Target, a fungal Cyanovirin-N domain-containing protein: MSNYSQSAEAFELVDGHILRCNCRNMNGDYVPSELDLDTIIGNNDGQFAWGGQGWSQGAGNPNLEEGWRLTADLPGSDGGPRDRATIDLNEKIGNENGQLVYSG

Starting nanobody binder, numbered sequentially along the chain: QVKLQQSGGGLVQPGGSLRLSCAASESIGGMQYGGWYRQAPGNQRELVATIDSDGETAYADSVKGRFTISRDNAKNTVYLQMNNLEPGDTAVYYCNLIFRFGPYRRDAYWGQGTQVTVSS

Modelled complex:
């Protein structure tokens, strides 16, 4: 039941770390929902990590591409630069009756 | 981590009844949402019934008046009572429970699926 972007629209990354979109519910209506990605994604040596926390701390240029691809410049564990990181939010984020949910 | 165990499916004749159960490994008193989905071969999974934290229920048009979702917090179980079953109700049924872990985080847990077959 992941793949939230298949039943949602109006995607944005609020404050650089909160996923917001209008999600289709059981009645076919699109209703707003938010999920703070900092509660479910961390930074492991410059790469996004599901199940971690606080990926946005120290991140540069966060972006939400095509509504589902999160990208950012994440610092490595030594504080040094790494190649720009990417994660597919559809892997573990779904839409359940108009609500964004994490499936850890 | 919440774990869900489903039971109660099987083979039934048209017009018959079944009750599906979804037992949780932890208290369901704090769940934000409970739901039942079904998936027939060749179809997408569809939402059948929901119950929220206030006990308000909603149903797909195809099952209104025949199906009832309920919860028993003492037994940590969510139920789907299915009456007047039709061949079109044949599917694998999945329960889904959602728990809130803060204002901006909801975690979903899924049962393993239960086959319901209504003889043609």
């Amino acid at each position: 039941m992941s793949n939230y972007s298949q039943s949602a629209e109006a995607f944005e990354l609020v404050d650089g770390h909160i996923l917001r979109c209008n999600c289709r519910n059981m009645n076919g209506d699109y209703v707003p929902s938010e999920l703070d990605l900092d509660t479910i994604i961390g930074n492991n040596d410059g790469q996004f990590a599901w199940g971690g926390q606080g990926w946005s701390q120290g991140a540069g240029n966060p972006n939400l591409e095509e509504g589902w691809r999160l990208t950012a410049d994440l610092p490595g564990s030594d504080g040094g630069p790494r190649d720009r990181a990417t994660i597919d939010l559809n892997e573990k984020i779904g839409n359940e009756n108009g609500q964004l949910v994490y499936s850890g | 981590q919440v774990k869900l165990q489903q039971s109660g499916g099987g083979l039934v004749q048209p017009g018959g009844s079944l009750r599906l159960s979804c037992a949780a490994s932890e208290s369901i008193g704090g769940m934000q949402y409970g739901g039942w989905y079904r998936q027939a071969p060749g179809n997408q999974r569809e939402l059948v019934a929901t119950i929220d934290s206030d006990g308000e229920t909603a149903y797909a048009d195809s099952v209104k008046g025949r199906f009832t979702i309920s919860r028993d917090n003492a037994k940590n179980t969510v139920y789907l009572q299915m009456n007047n079953l039709e061949p079109g109700d044949t599917a694998v049924y999945y329960c889904n429970l959602i728990f809130r872990f803060g204002p901006y985080r909801r975690d979903a847990y899924w049962g393993q699926g239960t086959q319901v077959t209504v003889s043609s």

All structures and binding outcomes here are computational estimates, and none has been measured.

## Mutant 1

What does Tyr33Asn, in the binder's CDR1, do to the starting design?

Prediction: It is computed to be neutral and is not kept. The tyrosine rests against target Asn97, whereas asparagine hydrogen-bonds to target Gln99. Binder Arg106 also loses hydrogen bonds, so gains and losses may cancel.

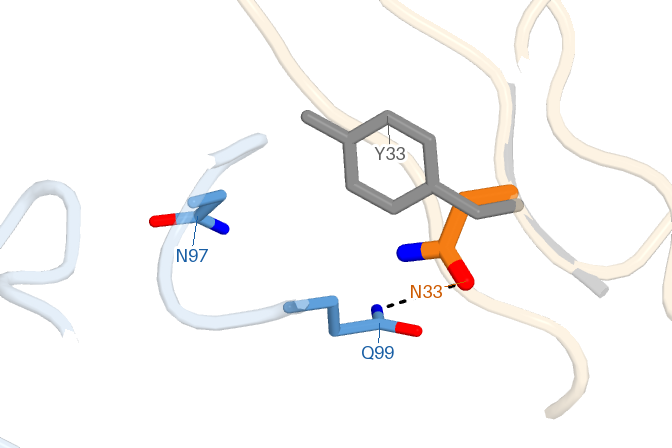
Tyr33Asn near target Asn97 and Gln99, with the old side chain gray, the new one orange and target residues blue. These views use one predicted model apiece and draw its polar contacts as dashes; the description keeps to bonds found in a majority of the models.

## Mutant 2

How does Tyr33Asn + Ala108Arg, spanning CDR1 and CDR3, fare?

Prediction: Little change is expected, so the starting design stays. Arg108 retains alanine's contact with target Val101 and backbone hydrogen bond to Tyr102, adding a salt bridge to Glu96 and a hydrogen bond to Ser103. However, Asn33 only grazes target Gln99, and binder Leu47 and Arg106 lose contacts.

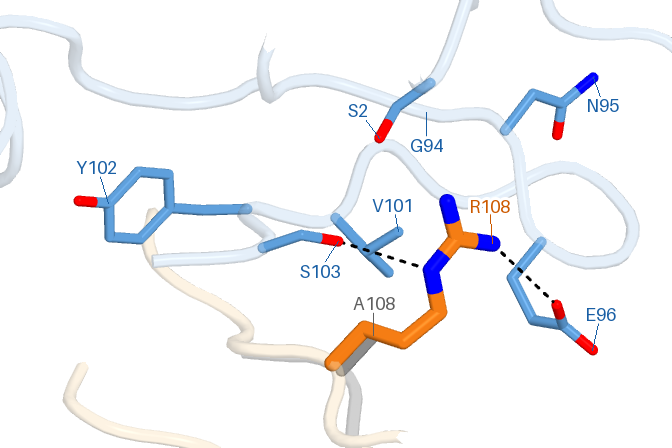
Ala108Arg with target Glu96, Val101, Tyr102 and Ser103.

## Mutant 3

What follows from Gln32Arg in CDR1?

Prediction: This mutation is expected to hurt badly and is dropped. Glutamine hydrogen-bonds to target Gln99. Arginine is longer and charged and may not fit there, but the complex cannot be modelled reliably enough to tell.

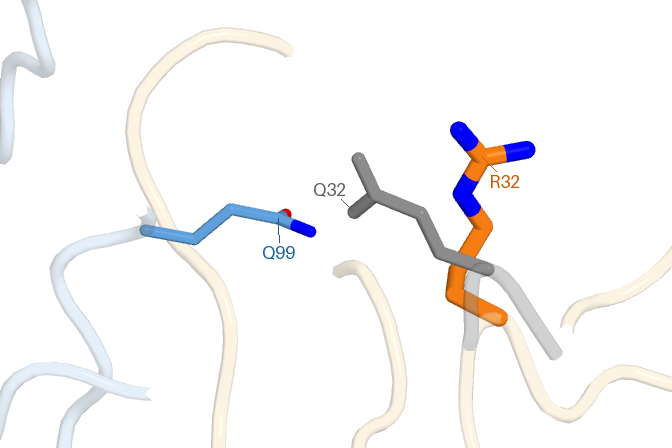
Gln32Arg beside target Gln99.

## Mutant 4

How does Asp107Leu in CDR3 affect binding?

Prediction: It is computed to be strongly unfavorable and is discarded. Aspartate lies against target Tyr102, while the leucine mutant has no dependable binding geometry. The acidic group might help shape this arginine-rich loop.

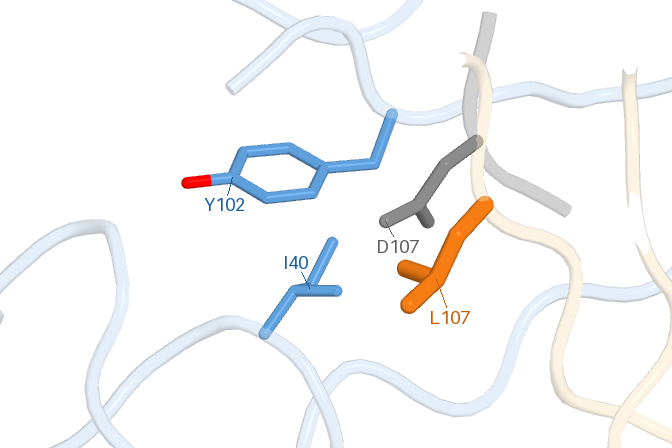
Asp107Leu near target Ile40 and Tyr102.

## Mutant 5

What happens with Arg105Lys in CDR3?

Prediction: The swap is expected to hurt greatly and is rejected. Arginine hydrogen-bonds to the backbone of target Thr39 and contacts Thr39, Ile40 and Tyr102. With lysine, the binder's placement becomes uncertain, suggesting that positive charge cannot substitute for arginine's reach and flat guanidinium group.

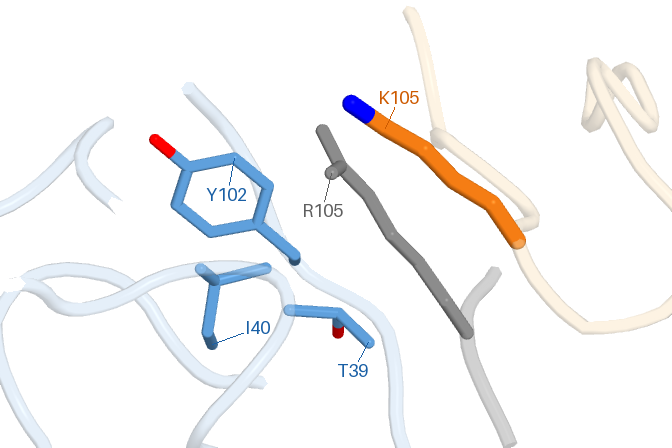
Arg105Lys, laid onto the earlier design's pose, with target Thr39, Ile40 and Tyr102.

## Mutant 6

What is the effect of Tyr104Leu in CDR3?

Prediction: Computed to be favorable, this mutant becomes the best design so far. Tyrosine contacts target Glu34 and Asp36. Leucine contacts Ile18 and Asp36, preserving the backbone hydrogen bond to Asp36. Its branched, nonpolar side chain probably suits Ile18 well enough to outweigh hydrogen bonds lost by binder Arg106.

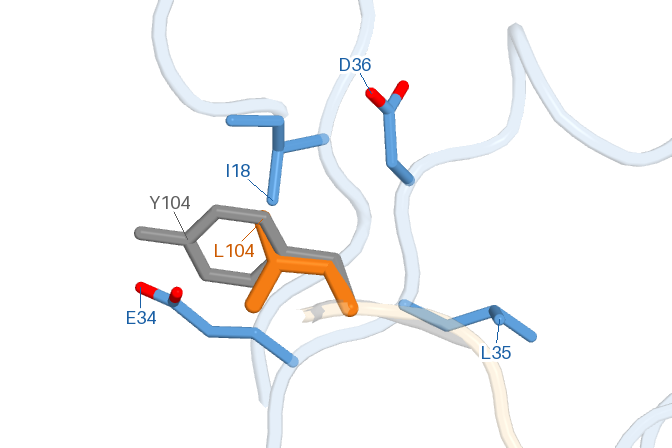
Tyr104Leu among target Ile18, Glu34, Leu35 and Asp36.

## Mutant 7

With Leu104 in place, what does Ala108Arg do?

Prediction: It is expected to hurt and is left out. Arginine again keeps alanine's contacts and forms a salt bridge to target Glu96. Meanwhile, binder Arg105 loses packing against target Thr39 and Tyr102, and binder Leu47 leaves target Asn97. The salt bridge may not repay these shifts.

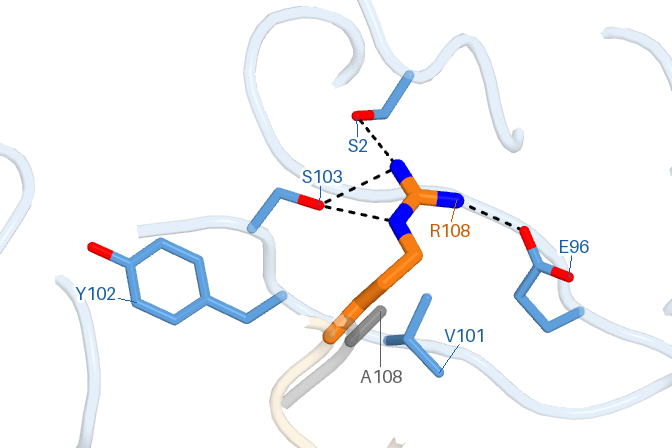
Ala108Arg near target Glu96, Val101 and Tyr102.

## Mutant 8

How does Gln32Ser compare with the best design so far?

Prediction: The mutation is computed to be unfavorable and is set aside. Serine, apparently too short to replace glutamine's hydrogen bond to target Gln99, makes no lasting contact with the target.

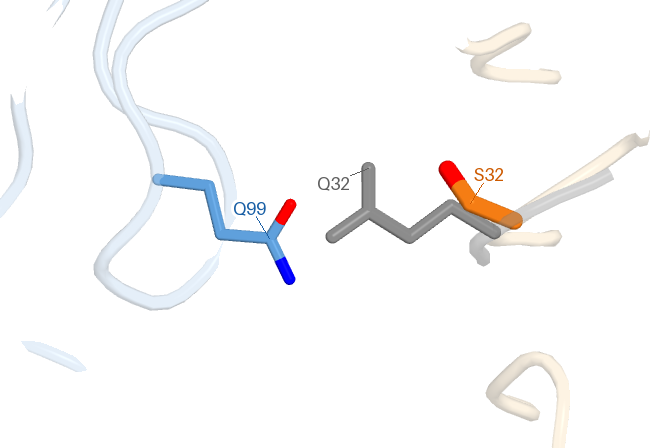
Gln32Ser beside target Gln99.

## Mutant 9

What about Gln32Pro + Ala108Arg?

Prediction: The pair is expected to help, and both mutations join Leu104 in the best design so far. Proline also gives up the hydrogen bond to target Gln99, so that bond is dispensable here. Arg108 forms its salt bridge to target Glu96, which gains a hydrogen bond from binder Tyr33 and packing from Tyr33 and Tyr37, though binder Trp110 moves off it.

Only proline distinguishes this from mutant 7, so it is predicted to help alongside Arg108, perhaps by restricting CDR1's shape. Its effect alone is unknown.

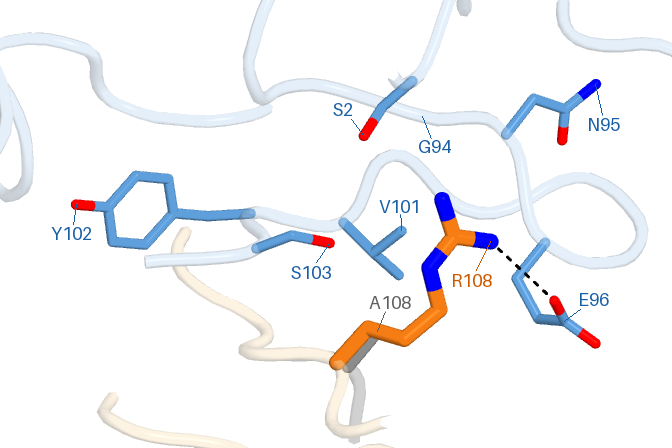
Ala108Arg with target Asn95, Glu96, Val101 and Tyr102.

## Mutant 10

In this background, what does the reversion Leu104Tyr do?

Prediction: Restoring tyrosine is computed to be unfavorable, so leucine stays. Leucine now touches target Ile18, Glu34, Leu35 and Asp36. Tyrosine keeps the backbone hydrogen bond but misses Ile18 and Leu35, again suggesting that nonpolar contact matters here.

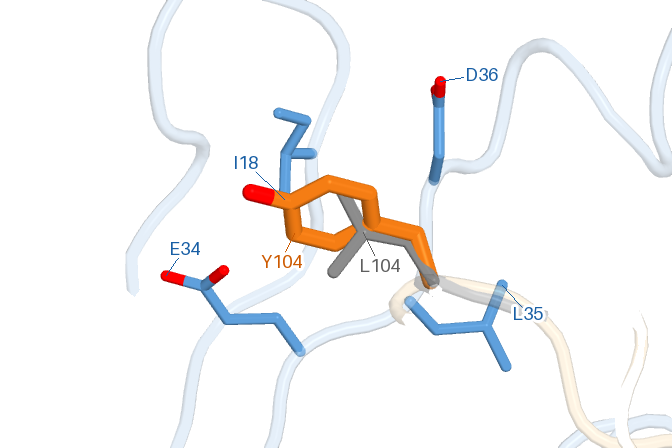
Leu104Tyr among target Ile18, Glu34, Leu35 and Asp36.

## Mutant 11

How does Ala58Leu + Arg108Leu, in CDR2 and CDR3, turn out?

Prediction: Together they are expected to hurt, and neither is kept. Leu58 packs against target Met26, which alanine only brushes. Leu108 holds on to target Val101 and Tyr102 but cannot form the salt bridge to Glu96, and binder Tyr33 and Tyr37 lose interactions with that glutamate. Weaker engagement of Glu96 is a plausible cause, but neither mutation is tested alone.

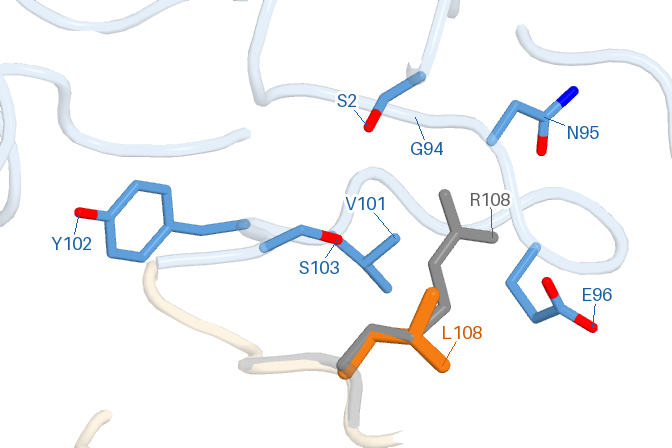
Arg108Leu near target Glu96, Val101 and Tyr102.

## Mutant 12

What does Tyr33Leu do to the best design so far?

Prediction: It is computed to be unfavorable and is not adopted. Tyrosine packs against and hydrogen-bonds to target Glu96, while leucine just skims Gln99. A purely nonpolar side chain may be poorly suited to this polar patch.

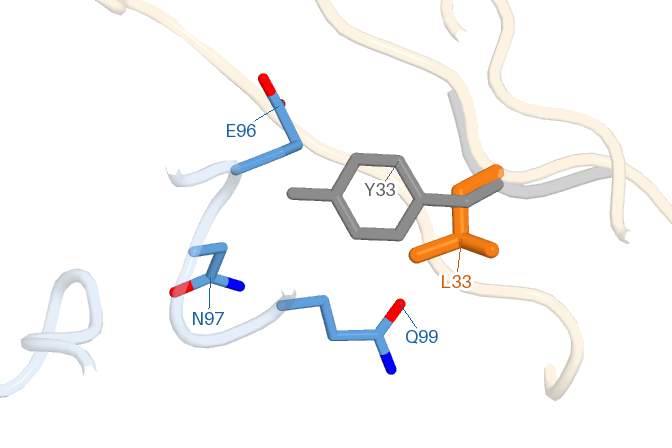
Tyr33Leu near target Glu96, Asn97 and Gln99.

## Mutant 13

And the combination Tyr33Leu + Leu104Tyr?

Prediction: This mutant is expected to hurt severely and is dropped. Position 33 loses target Glu96, and position 104 loses target Ile18 and Leu35. Each mutation is predicted to hurt alone, and their costs appear to accumulate despite a regained hydrogen bond from binder Arg106 to the backbone of target Leu100.

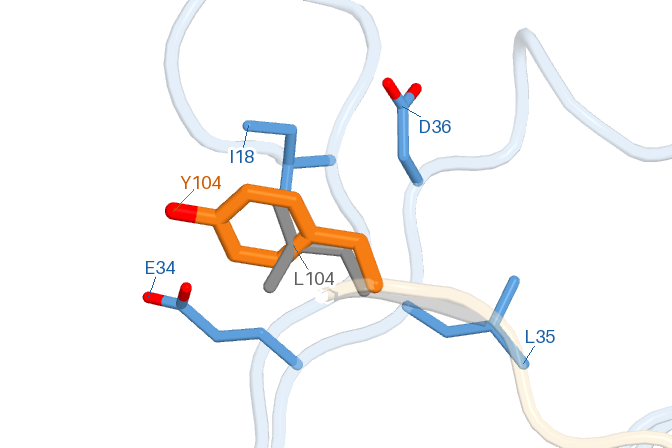
Leu104Tyr with target Ile18, Glu34, Leu35 and Asp36.

## Mutant 14

What comes of Arg105Leu?

Prediction: Leucine is computed to be highly unfavorable, so arginine stays. No trustworthy complex emerges. Leucine's side chain cannot donate arginine's hydrogen bond to the backbone of target Thr39. Taken with the lysine mutant, this suggests that neither nonpolar bulk nor charge alone suffices.

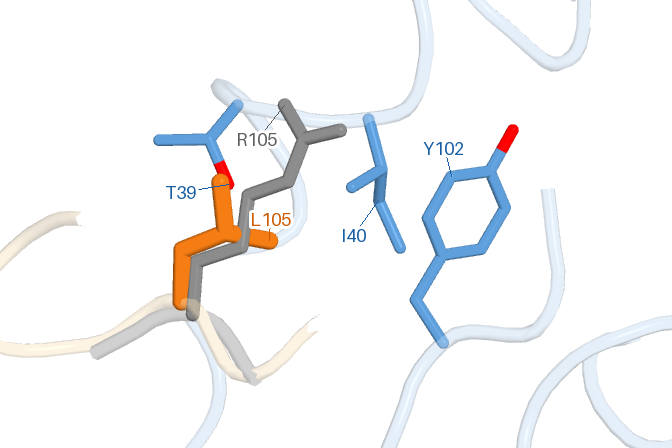
Arg105Leu near target Thr39, Ile40 and Tyr102.

## Mutant 15

With Pro32, Leu104 and Arg108 present, how does Tyr33Asn fare?

Prediction: Here it is expected to help, and it enters the best design so far. Asparagine gives up tyrosine's interactions with target Glu96 and only grazes Gln99. Binder Thr50 now contacts target Glu96 and binder Leu47 regains Asn97, although binder Arg105 loses some packing.

Leucine surrenders the same Glu96 interactions with the opposite outcome, so a small polar residue may let its neighbors settle better. The earlier neutral results show that this depends on the background.

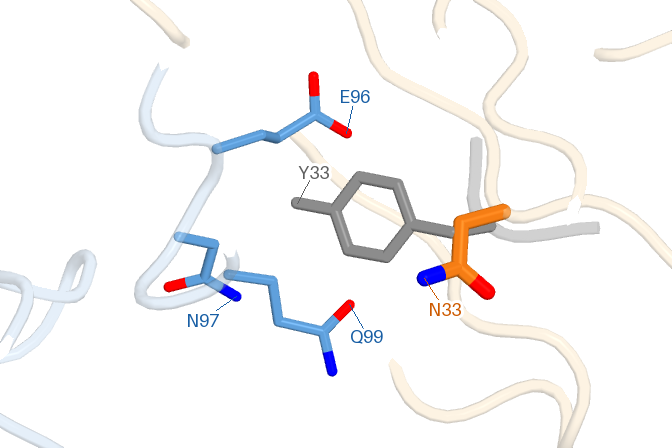
Tyr33Asn near target Glu96, Asn97 and Gln99.

## Mutant 16

What is the result of Ile98Tyr in CDR3?

Prediction: The mutation is computed to be very unfavorable and is rejected. Both side chains contact target Glu96 and Val101, but binder Thr50 loses Glu96. The larger ring may crowd the site, though the contacts do little to explain so large a drop.

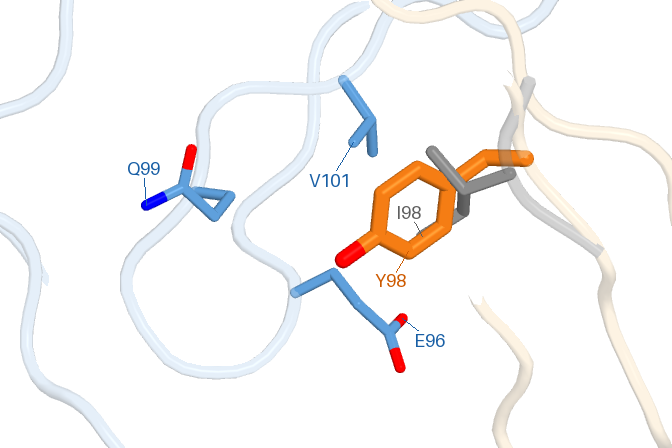
Ile98Tyr with target Glu96, Gln99 and Val101.

## Mutant 17

How does Gly35Ala in CDR1 affect binding?

Prediction: The added methyl group is expected to hurt, and glycine is retained. Either residue makes only marginal contact with target Glu96. Binder Arg105 regains packing against target Thr39, but binder Thr50 again loses Glu96, hinting that space near the glutamate is tight.

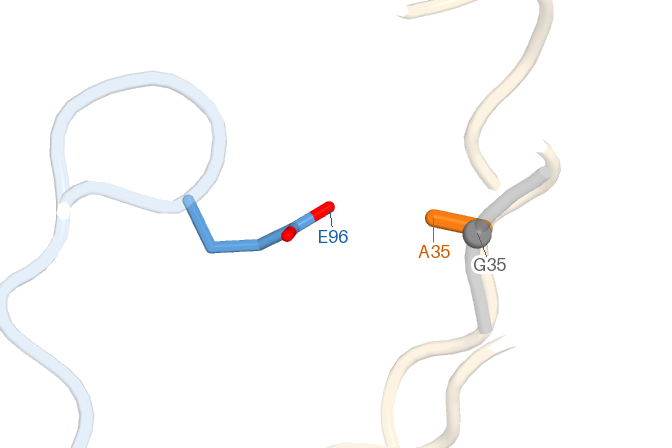
Gly35Ala beside target Glu96.

## Mutant 18

What does Ala58Ser in CDR2 do?

Prediction: Serine is computed to be unfavorable, so alanine remains. Both lie at the fringe of target Met26 and Asn97, and the hydroxyl gains no hydrogen bond to the target. Binder Thr50 once more loses target Glu96, which may contribute, though the direct contacts offer no explanation.

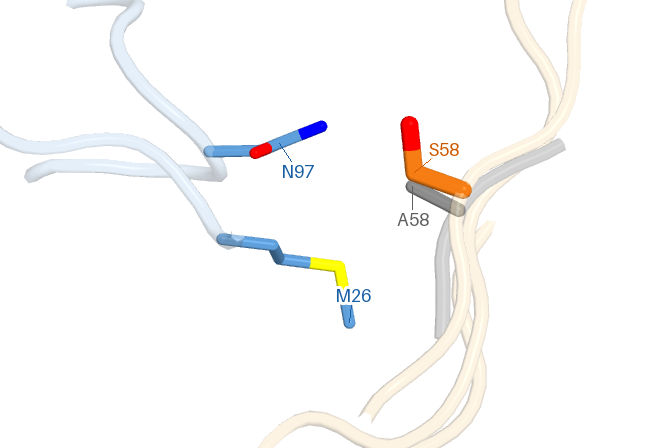
Ala58Ser near target Met26 and Asn97.

## The best design overall

Mutant 15 carries Gln32Pro + Tyr33Asn + Tyr104Leu + Ala108Arg. It is predicted to bind far better than the starting design, with a confidently modelled interface.

Its sequence: QVKLQQSGGGLVQPGGSLRLSCAASESIGGMPNGGWYRQAPGNQRELVATIDSDGETAYADSVKGRFTISRDNAKNTVYLQMNNLEPGDTAVYYCNLIFRFGPLRRDRYWGQGTQVTVSS

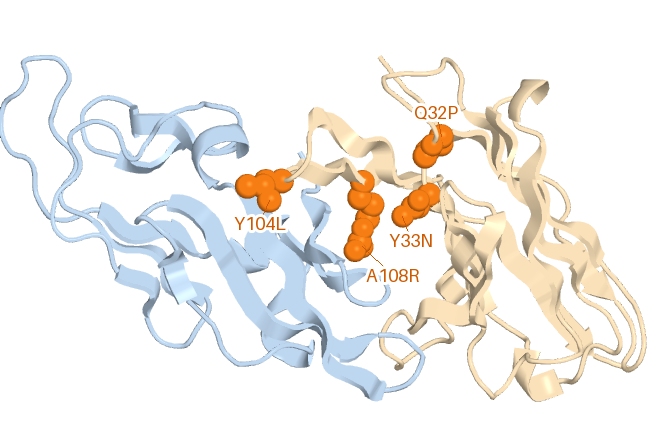
The final complex, with the target pale blue, the binder pale orange and side chains that differ from the start as orange spheres.

## What this target wants

The predictions favor a CDR3 that pairs with the target's strands through backbone hydrogen bonds, from binder Leu104 to target Asp36 and from binder Arg106 and Arg108 to target Tyr102. They prefer leucine at binder position 104, against target Ile18 and Leu35, and arginine at 105, reaching helical Thr39 and Ile40. Binder Asp107 is worth preserving, as is compact, nonpolar Ile98 against target Glu96 and Val101.

Target Glu96 is a hub, touching binder Tyr37 and Thr50 and hydrogen-bonding to binder Tyr37 and Asn96. Nearby, binder Leu47 covers target Met26 and Asn97. The models favor small residues around this region, with polar Asn33, Gly35 and Ala58 in the binder. Arg108 is favored in company with Pro32, but its salt bridge is not among the final model's contacts and should not be relied on.

In the binder, the predictions argue against arginine or serine at 32, leucine at 33 or 107, tyrosine at 98 or 104, lysine or leucine at 105, and even small additions at 35 or a hydroxyl at 58.